# Redesigning a nanobody against an aminotransferase

The target aminotransferase: MAELNGLPVESDVLLRLALTNYGHFTTMRVEDGRVRGLGLHLERLVRDCRAVFGAGLDTEAVRRYVRQAVAGESGPRIVRVTVLDPAVDLGRPAAADQPQVLVTVRPGAAVPQSPLRVKSVRHEREVPAVKHTGLFGALHARRACQLDGYDDALFVGADGRVSEGGTWNIGFIRRDGVVWPEAEALPGVTAALLRQREAGAGAPVTLDELPQMQAAFATNAAIGVRAVSHIDEVSLDTGHPLLARLREAYLAVPGERL

The starting nanobody, numbered sequentially along its chain: QVQLVESGGGLVQAGGSLRLSCVVSGSISSTDSFGWYRQAPGKQRELVAAITGAGKTNYVDSVKGRFTISKDNAKKTVYLQMNSLKPEDTADYFCNLLRIGYPISEVWGQGTQVTVSS

Predicted complex (target, then binder):
């Protein structure tokens, strides 16, 4: 299901997105008309819309479009809100300042519980503060890691700092405390919600510190909290009690009504 | 390094006007986007109006025709002229700077309270 500003989307709009891929988005898990961290999702959409299009975004309209798109649905849904300008032109992207809201809905699948095996990759997302639709680098890195027998990539910047996965934030457990890597990374909603509910610290993290880590986990709105069993050759404890506590803390976050 | 200081809030009767000011300390860049946000008690903070470095303005529907965002680069000040005020405009109003560059950075002011009595 796909709707543009609450109306059936035409194929020429989708073609423009595919050909230019200039936009930003957020992904939400919607259950019973509620979203964990809805305010954070909407604030990021507004900020990213100003950054990408120089335009304001009406969050009440976004709420209305999402409510309409999930109306009559039973059970959890994965909703992606994509902000794009169908008039964007590769030759004059600065003229793209009339964004529209594309809402897509799919059934919420069971979140895989198996731990992730990840490989470190020297990579930085373009404009890492924006959740933009330019996913090629993240997907290319993930593909390369999967062909090499891993599940996904973990990015390491030019400064040697561990930053994020391509579509998720990473956290660590060291000395029975949570450590959030300090690096240029997407400000993820799920990570923010977890930081509000679990004591932890920000610190730079490098690959040579990984043997000192007890555990690691990946977070985003689709997966919640998922354990990481390996980063490169380093094994991590997937049964650490703080992992279960983080999952419980996330699930305890009350959903905000659409 | 950059700081934003709002002023001009207060109590006003419905139908009245207020002008909010946001003074910018530090340098202003041509890539600076300024916005006014508001947060009513128990509500999410929301964008009200934005102005790009080039002077393009955007407004949410609920304030179009009533509110005007503007800036004076010489005074390093961003304004929100609020006319025809309604009780539902009651909120804390915040100035926001989004410096669009590589990387992007964001700064918030401390806010100024607007109360519109009926």
């Amino acid at each position: 299901m796909a709707e543009l500003n609450g109306l059936p989307v035409e194929s020429d709009v989708l073609l423009r997105l595919a050909l230019t891929n200039y936009g930003h988005f957020t992904t939400m898990r919607v259950e019973d008309g509620r979203v964990r961290g809805l305010g954070l999702h909407l604030e990021r959409l507004v900020r990213d819309c100003r950054a990408v299009f120089g335009a304001g975004l009406d969050t009440e309209a976004v709420r209305r479009y999402v409510r309409q798109a999930v109306a009559g649905e039973s059970g959890p849904r994965i909703v992606r809100v994509t902000v794009l300008d169908p008039a964007v032109d590769l030759g004059r992207p600065a003229a793209a300042d009339q964004p529209q809201v594309l809402v897509t809905v799919r059934p919420g699948a069971a979140v895989p519980q198996s731990p992730l095996r990840v490989k470190s990759v020297r990579h930085e997302r373009e404009v890492p503060a924006v959740k933009h639709t330019g996913l090629f680098g993240a997907l290319h890195a993930r593909r390369a890691c999967q062909l090499d027998g891993y599940d996904d990539a973990l990015f390491v910047g030019a400064d040697g700092r561990v930053s994020e996965g391509g579509t998720w934030n990473i956290g660590f457990i060291r000395r029975d405390g949570v450590v959030w890597p300090e690096a240029e990374a997407l400000p993820g909603v799920t990570a923010a919600l977890l930081r509000q509910r679990e004591a932890g610290a920000g610190a730079p993290v490098t690959l040579d510190e990984l043997p000192q880590m007890q555990a690691a986990f990946a977070t985003n709105a689709a997966i919640g909290v998922r354990a990481v069993s390996h980063i490169d050759e380093v094994s991590l404890d997937t049964g650490h009690p703080l992992l279960a506590r983080l999952r419980e803390a996330y699930l305890a976050v009350p959903g905000e009504r659409l | 390094q950059v700081q934003l200081v709002e002023s001009g809030g207060g109590l006003v009767q419905a139908g009245g006007s207020l002008r909010l000011s946001c003074v910018v300390s530090g340098s202003i860049s041509s890539t600076d986007s300024f916005g006014w946000y508001r947060q009513a008690p128990g509500k999410q903070r929301e964008l009200v109006a934005a102005i790009t470095g080039a002077g393009k303005t955007n407004y949410v529907d609920s304030v179009k025709g009533r509110f005007t965002i503007s800036k004076d680069n010489a005074k390093k000040t961003v304004y929100l002229q609020m006319n025809s005020l309604k009780p539902e405009d009651t909120a804390d109003y915040f100035c926001n700077l989004l410096r669009i560059g590589y990387p992007i950075s964001e700064v918030w002011g401390q806010g100024t309270q607007v109360t519109v009595s009926s």

All structures and binding effects described here are computed predictions, and none has been measured.

## Step 1: S33L, K56R and I104V

In the starting design, our first baseline, CDR1 residue S33 hydrogen-bonds to target R50. K56 in CDR2 forms a salt bridge and a hydrogen bond with target D97, and I104 in CDR3 rests against target V127.

Together the swaps are predicted to destabilize the complex greatly, and no reliable binding geometry emerges. Leucine lacks serine's hydroxyl, which may cost a bond to the arginine, but the three effects cannot be separated.

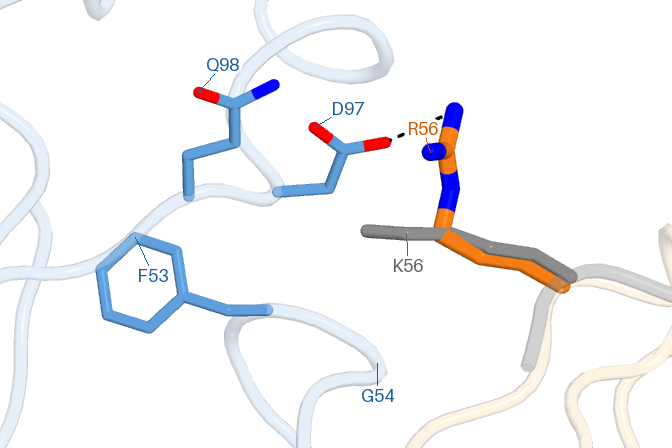
K56R near target G54 and D97, with the old side chain gray, the new one orange and target residues blue. Each close-up shows one of several predicted models, with close polar atoms joined by dashes; the text goes by what most predictions agree on, which may be fewer bonds.

## Step 2: F34Y and T52R

The nanobody's F34 only grazes target R50, while its T52 packs against target G54.

This pair ranks worse than the baseline, and its placement is uncertain. A long, charged arginine may fit poorly where a compact threonine meets the target, though the tyrosine could also be responsible.

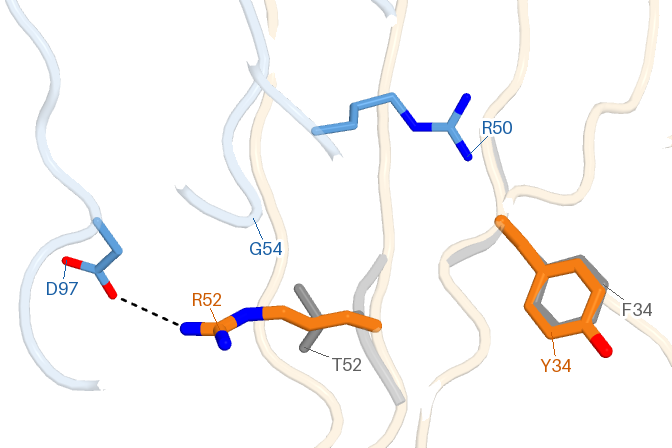
T52R and F34Y with target R50, G54 and D97.

## Step 3: F34Y, N96F and Y102F

F34Y returns with two CDR3 swaps. N96 hydrogen-bonds to target R50, and Y102 lies against target V127.

Predicted affinity falls, with no dependable model of the new contacts. Phenylalanine cannot reproduce the hydrogen bond of N96, which is one plausible cause.

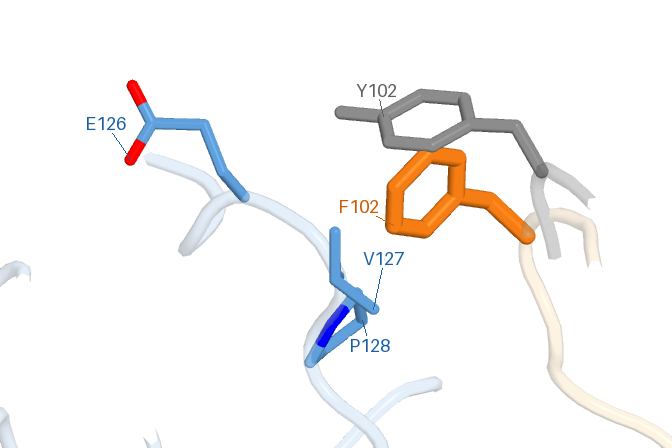
Y102F, overlaid on the baseline pose, beside target E126, V127 and P128.

## Step 4: S33Y, T52S and L97P

Binder S33 bonds to target R50 and binder T52 touches target G54. The nanobody's L97 has no consistent contact.

The combination is computed to be highly unfavorable and cannot be placed with confidence. Tyrosine may crowd the arginine, or proline may distort the base of CDR3 by restricting its backbone.

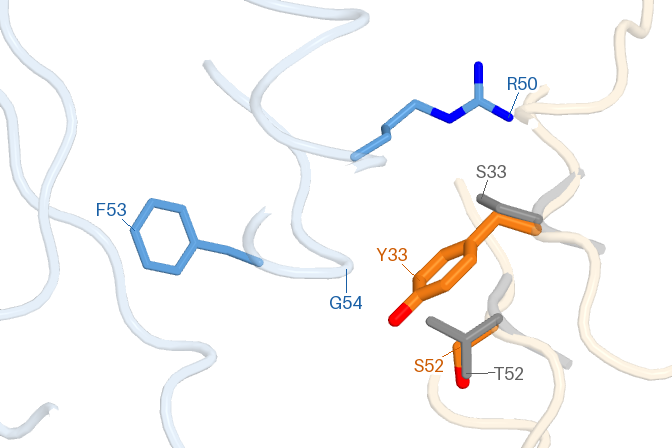
S33Y and T52S, overlaid on the baseline pose, near target R50, F53 and G54.

## Step 5: K56Y and I100M

K56 pairs its positive charge with target D97, and I100 in CDR3 packs against target A51.

These swaps are expected to hurt badly, and the binding mode is unresolved. Tyrosine gives up the salt bridge, while methionine replaces a branched side chain with a longer, more flexible one. Either could matter.

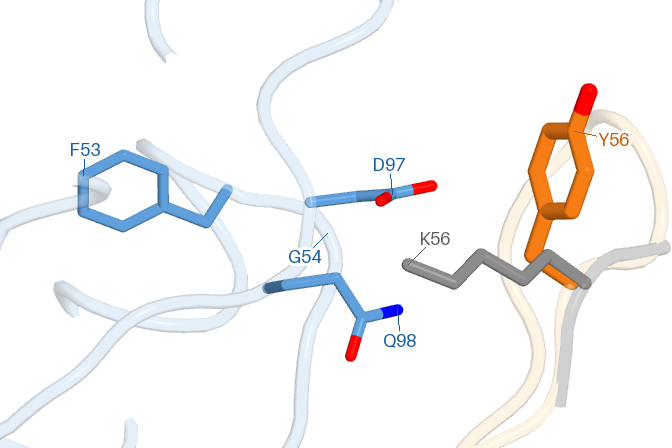
K56Y, overlaid on the baseline pose, near target G54, D97 and Q98.

## Step 6: S33D and P103N

S33 holds target R50 through both its backbone and its side chain. P103 in CDR3 just brushes target E184.

Predicted affinity rises sharply, and this design becomes the baseline. D33 keeps the backbone bond and forms a salt bridge with target R50, while N103 lightly touches target V127 and P128. Elsewhere, binder N58 gains a hydrogen bond to the backbone of target G54, binder I104 reaches target A51, and binder Q44 loses its bond to target E256.

Aspartate complements arginine, and removing proline may let CDR3 settle differently. Neither swap is tested alone, so neither can take the credit.

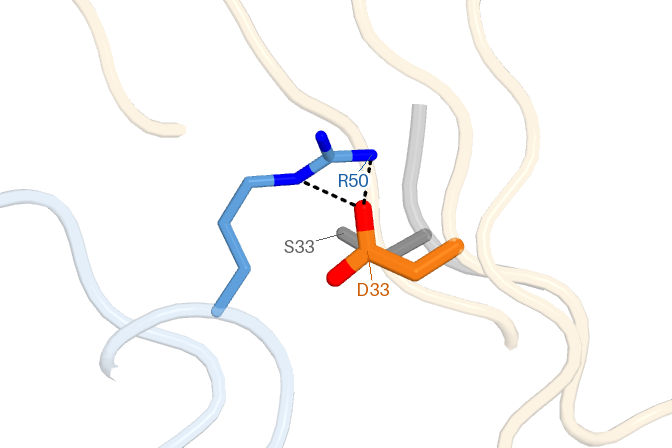
S33D beside target R50.

## Step 7: A50P and K56R

The nanobody's A50, in CDR2, makes only faint contact with target R50. Its K56 now bonds to the backbone of target G54 and still pairs with target D97.

The variant ranks far worse. R56 keeps both interactions, and P50 skims target R50, A55 and G56. Binder N58, however, loses its bond to target G54 and its packing on target G56. A shift of CDR2 may contribute, but these modest changes do not explain so large a drop.

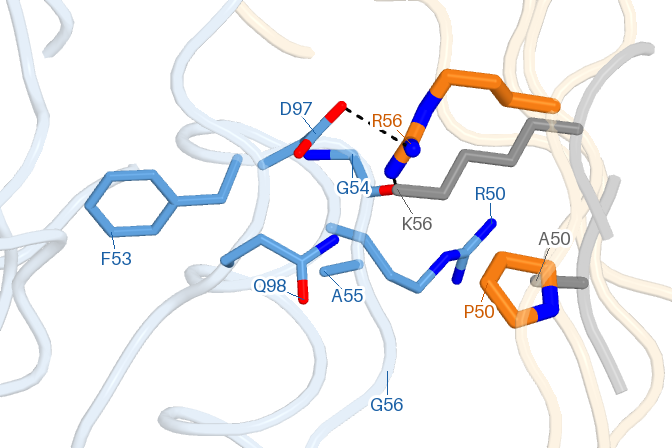
K56R and A50P with target R50, G54, A55, G56 and D97.

## Step 8: K56R and Y102R

K56 engages target G54 and D97, whereas Y102 in this baseline hardly reaches target E126 and V127.

The two arginines are predicted to stabilize the complex, and both carry forward. R56 preserves the lysine's bonds and adds packing against the same partners. R102 forms a new salt bridge with target E184. Next to it, N103 packs on target P128 and bonds to the backbone of target A129, and I104 gains contact with target R47. Binder N58 loses its packing on target G56.

Exchanging a loosely engaged ring for a charge pair may anchor CDR3, although R56 could share in the gain.

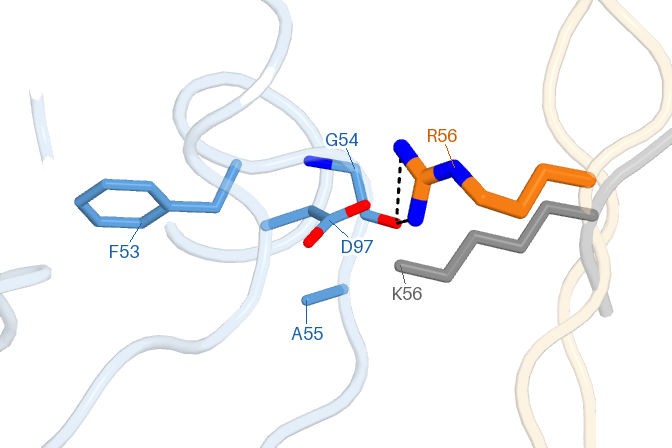
K56R among target F53, G54, A55 and D97.

## Step 9: G35D and I100W

G35 in CDR1 sits at the fringe of target R50, and I100 contacts target A51.

A large destabilization is predicted, with no trustworthy pose. An aspartate near an arginine looks attractive, but a glycine site may have no room for it. Tryptophan may likewise be too bulky against the target helix.

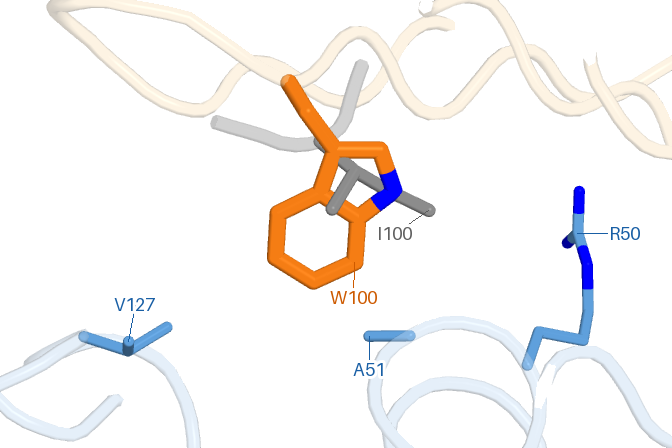
I100W, overlaid on the baseline pose, near target R50, A51 and V127.

## Step 10: F34Q, I100Y and E106A

Binder F34 is in marginal contact with target R50. In CDR3, I100 meets target A51 and E106 lies against target R47.

Predicted affinity drops steeply, and the model cannot settle on an arrangement. The swaps remove an aromatic residue that may support the nanobody's fold, enlarge position 100 and take a negative charge away from an arginine. Any of these could be costly.

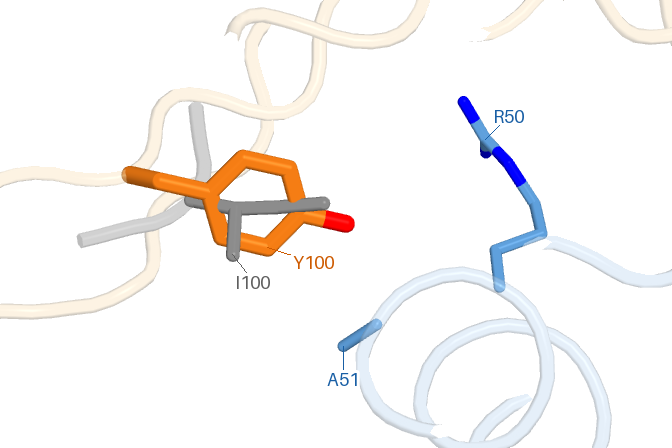
I100Y, overlaid on the baseline pose, beside target R50 and A51.

## Step 11: N58Y, R102Y and I104M

Binder N58 bonds to the backbone of target G54 and packs on target A55. R102 pairs with target E184, and I104 nestles among target R47, A51, A129 and V130.

This set is computed to be strongly unfavorable. Its contacts cannot be read reliably, but restoring tyrosine at 102 necessarily removes the salt bridge, and the other swaps may disturb close-fitting sites.

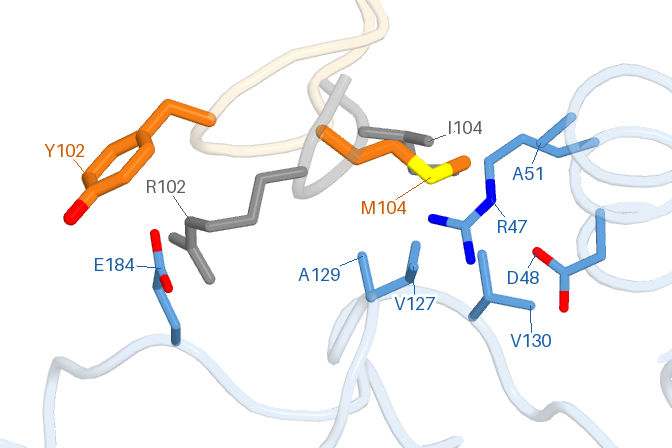
I104M and R102Y, overlaid on the baseline pose, near target R47, A51, V130 and E184.

## Step 12: N103R and S105E

N103 packs on target P128 and bonds to the backbone of target A129. Its CDR3 neighbor S105 has no steady partner.

The pair is expected to hurt. R103 forms a salt bridge with target E184, but R102 loses its own, and E105 finds no lasting contact. I104 moves off target R47 and A51 toward V127. The new arginine seems merely to take over an existing charge pair while pulling the loop away from the target helix.

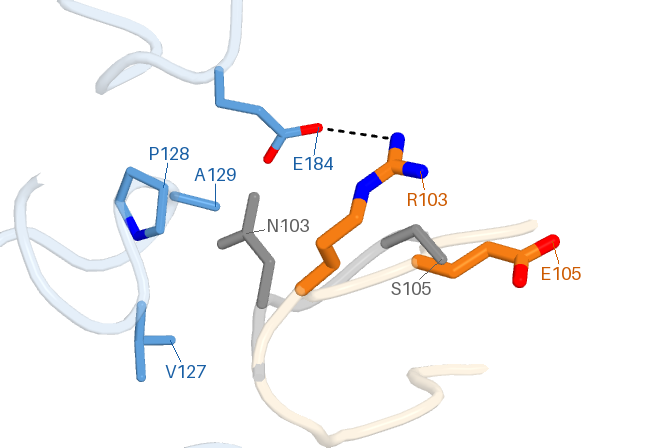
N103R and S105E with target V127, P128, A129 and E184.

## Step 13: I100V and R102K

I100 leans on target A51, and R102 supplies the salt bridge to target E184.

Though chemically conservative, these swaps rank much worse and leave the pose in doubt. Lysine keeps the charge but may not match arginine's reach and hydrogen-bonding geometry. This step alone cannot distinguish that effect from the valine's.

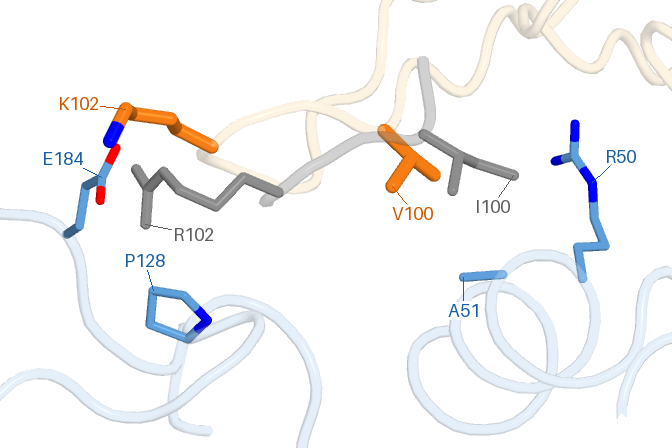
R102K and I100V, overlaid on the baseline pose, near target A51, P128 and E184.

## Step 14: A50T, R56F and N103S

Binder A50 grazes target R50, binder R56 engages target G54 and D97, and N103 contacts target P128 and A129.

The computed effect is very unfavorable, with no convincing bound structure. As in step 5, an aromatic ring at binder position 56 forfeits the salt bridge. Serine may also be too short to replace the bond made by N103.

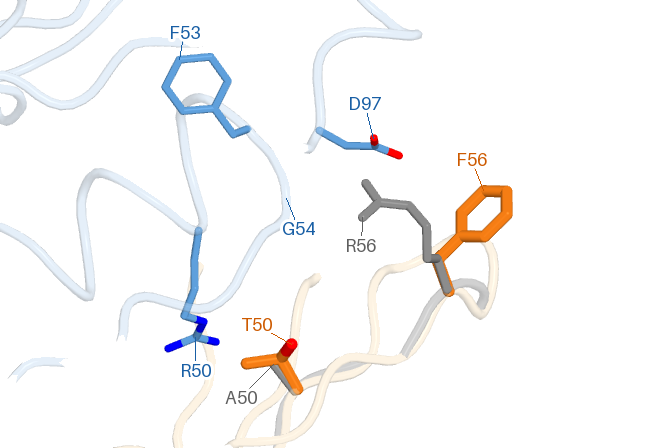
R56F and A50T, overlaid on the baseline pose, near target R50, G54 and D97.

## Step 15: D33T and N96L

In the current baseline, D33 has only slight contact with target R50, while N96 still hydrogen-bonds to it.

The complex is predicted to be far less stable, and its geometry is uncertain. As in step 3, a nonpolar residue at binder position 96 removes a partner for the arginine, though T33 may contribute too.

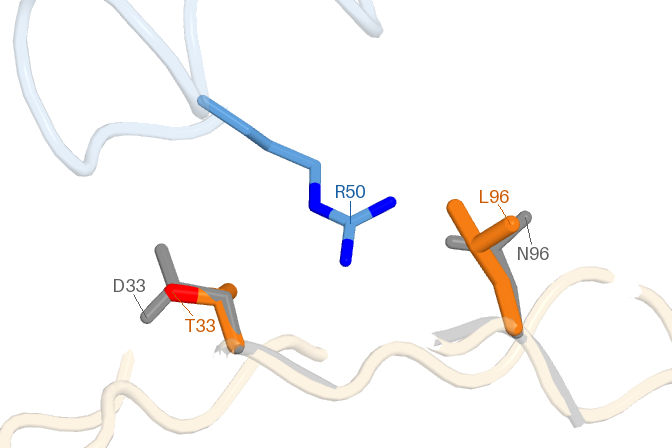
D33T and N96L, overlaid on the baseline pose, beside target R50.

## Step 16: D33S, A50P and I100V

The nanobody's D33 and A50 both sit loosely against target R50, and its I100 packs on target A51.

This combination ranks better and becomes the baseline. S33 restores the original hydrogen bonds to target R50, P50 packs on target R50, A55 and G56, and V100 retains contact with target A51. In the framework, L47 reaches target G56, while V60 and the backbone of D61 engage target D58. Binder R45 loses its salt bridge with target E43.

Proline may now fill space that alanine left open. Yet A50P and I100V both appeared in designs that ranked far worse, so their value probably depends on the accompanying residues. The return to serine also shows that a favorable design does not need D33.

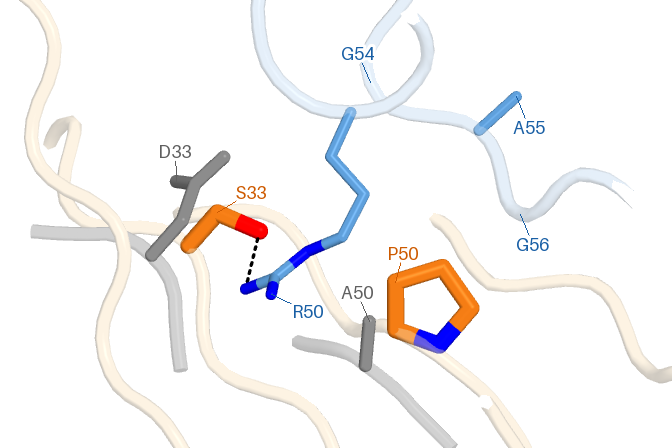
A50P and D33S with target R50, G54, A55 and G56.

## What this target wants from a binder

The best design is the one from step 16: QVQLVESGGGLVQAGGSLRLSCVVSGSISSTDSFGWYRQAPGKQRELVAPITGAGRTNYVDSVKGRFTISKDNAKKTVYLQMNSLKPEDTADYFCNLLRVGRNISEVWGQGTQVTVSS

It differs from the start by A50P, K56R, I100V, Y102R and P103N. It ranks far better than the starting nanobody, and its interface is modelled with confidence.

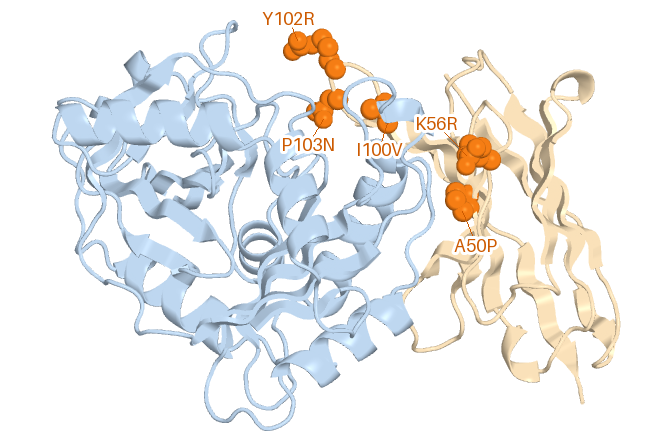
The final complex, with the target pale blue, the nanobody pale orange and side chains that differ from the start as orange spheres.

The predictions favor hydrogen-bonding partners around target R50, supplied by binder S33, Y37 and N96. They also favor compact nonpolar packing nearby: binder L47 and P50 cover target R50 and G56, while L98, V100 and I104 gather around target A51.

On either side, the favored designs meet acidic target residues with positive charges, pairing binder R56 with target D97 and binder R102 with target E184. Asparagines at binder positions 58 and 103 bond to the exposed backbone of target loops.

The predictions argue against bulky residues at binder positions 33 and 100, nonpolar ones at 96, aromatics at 56, and a second arginine competing for target E184. Every swap was tested in combination, so these are patterns across designs, and even a conservative change needs to be judged alongside its neighbors.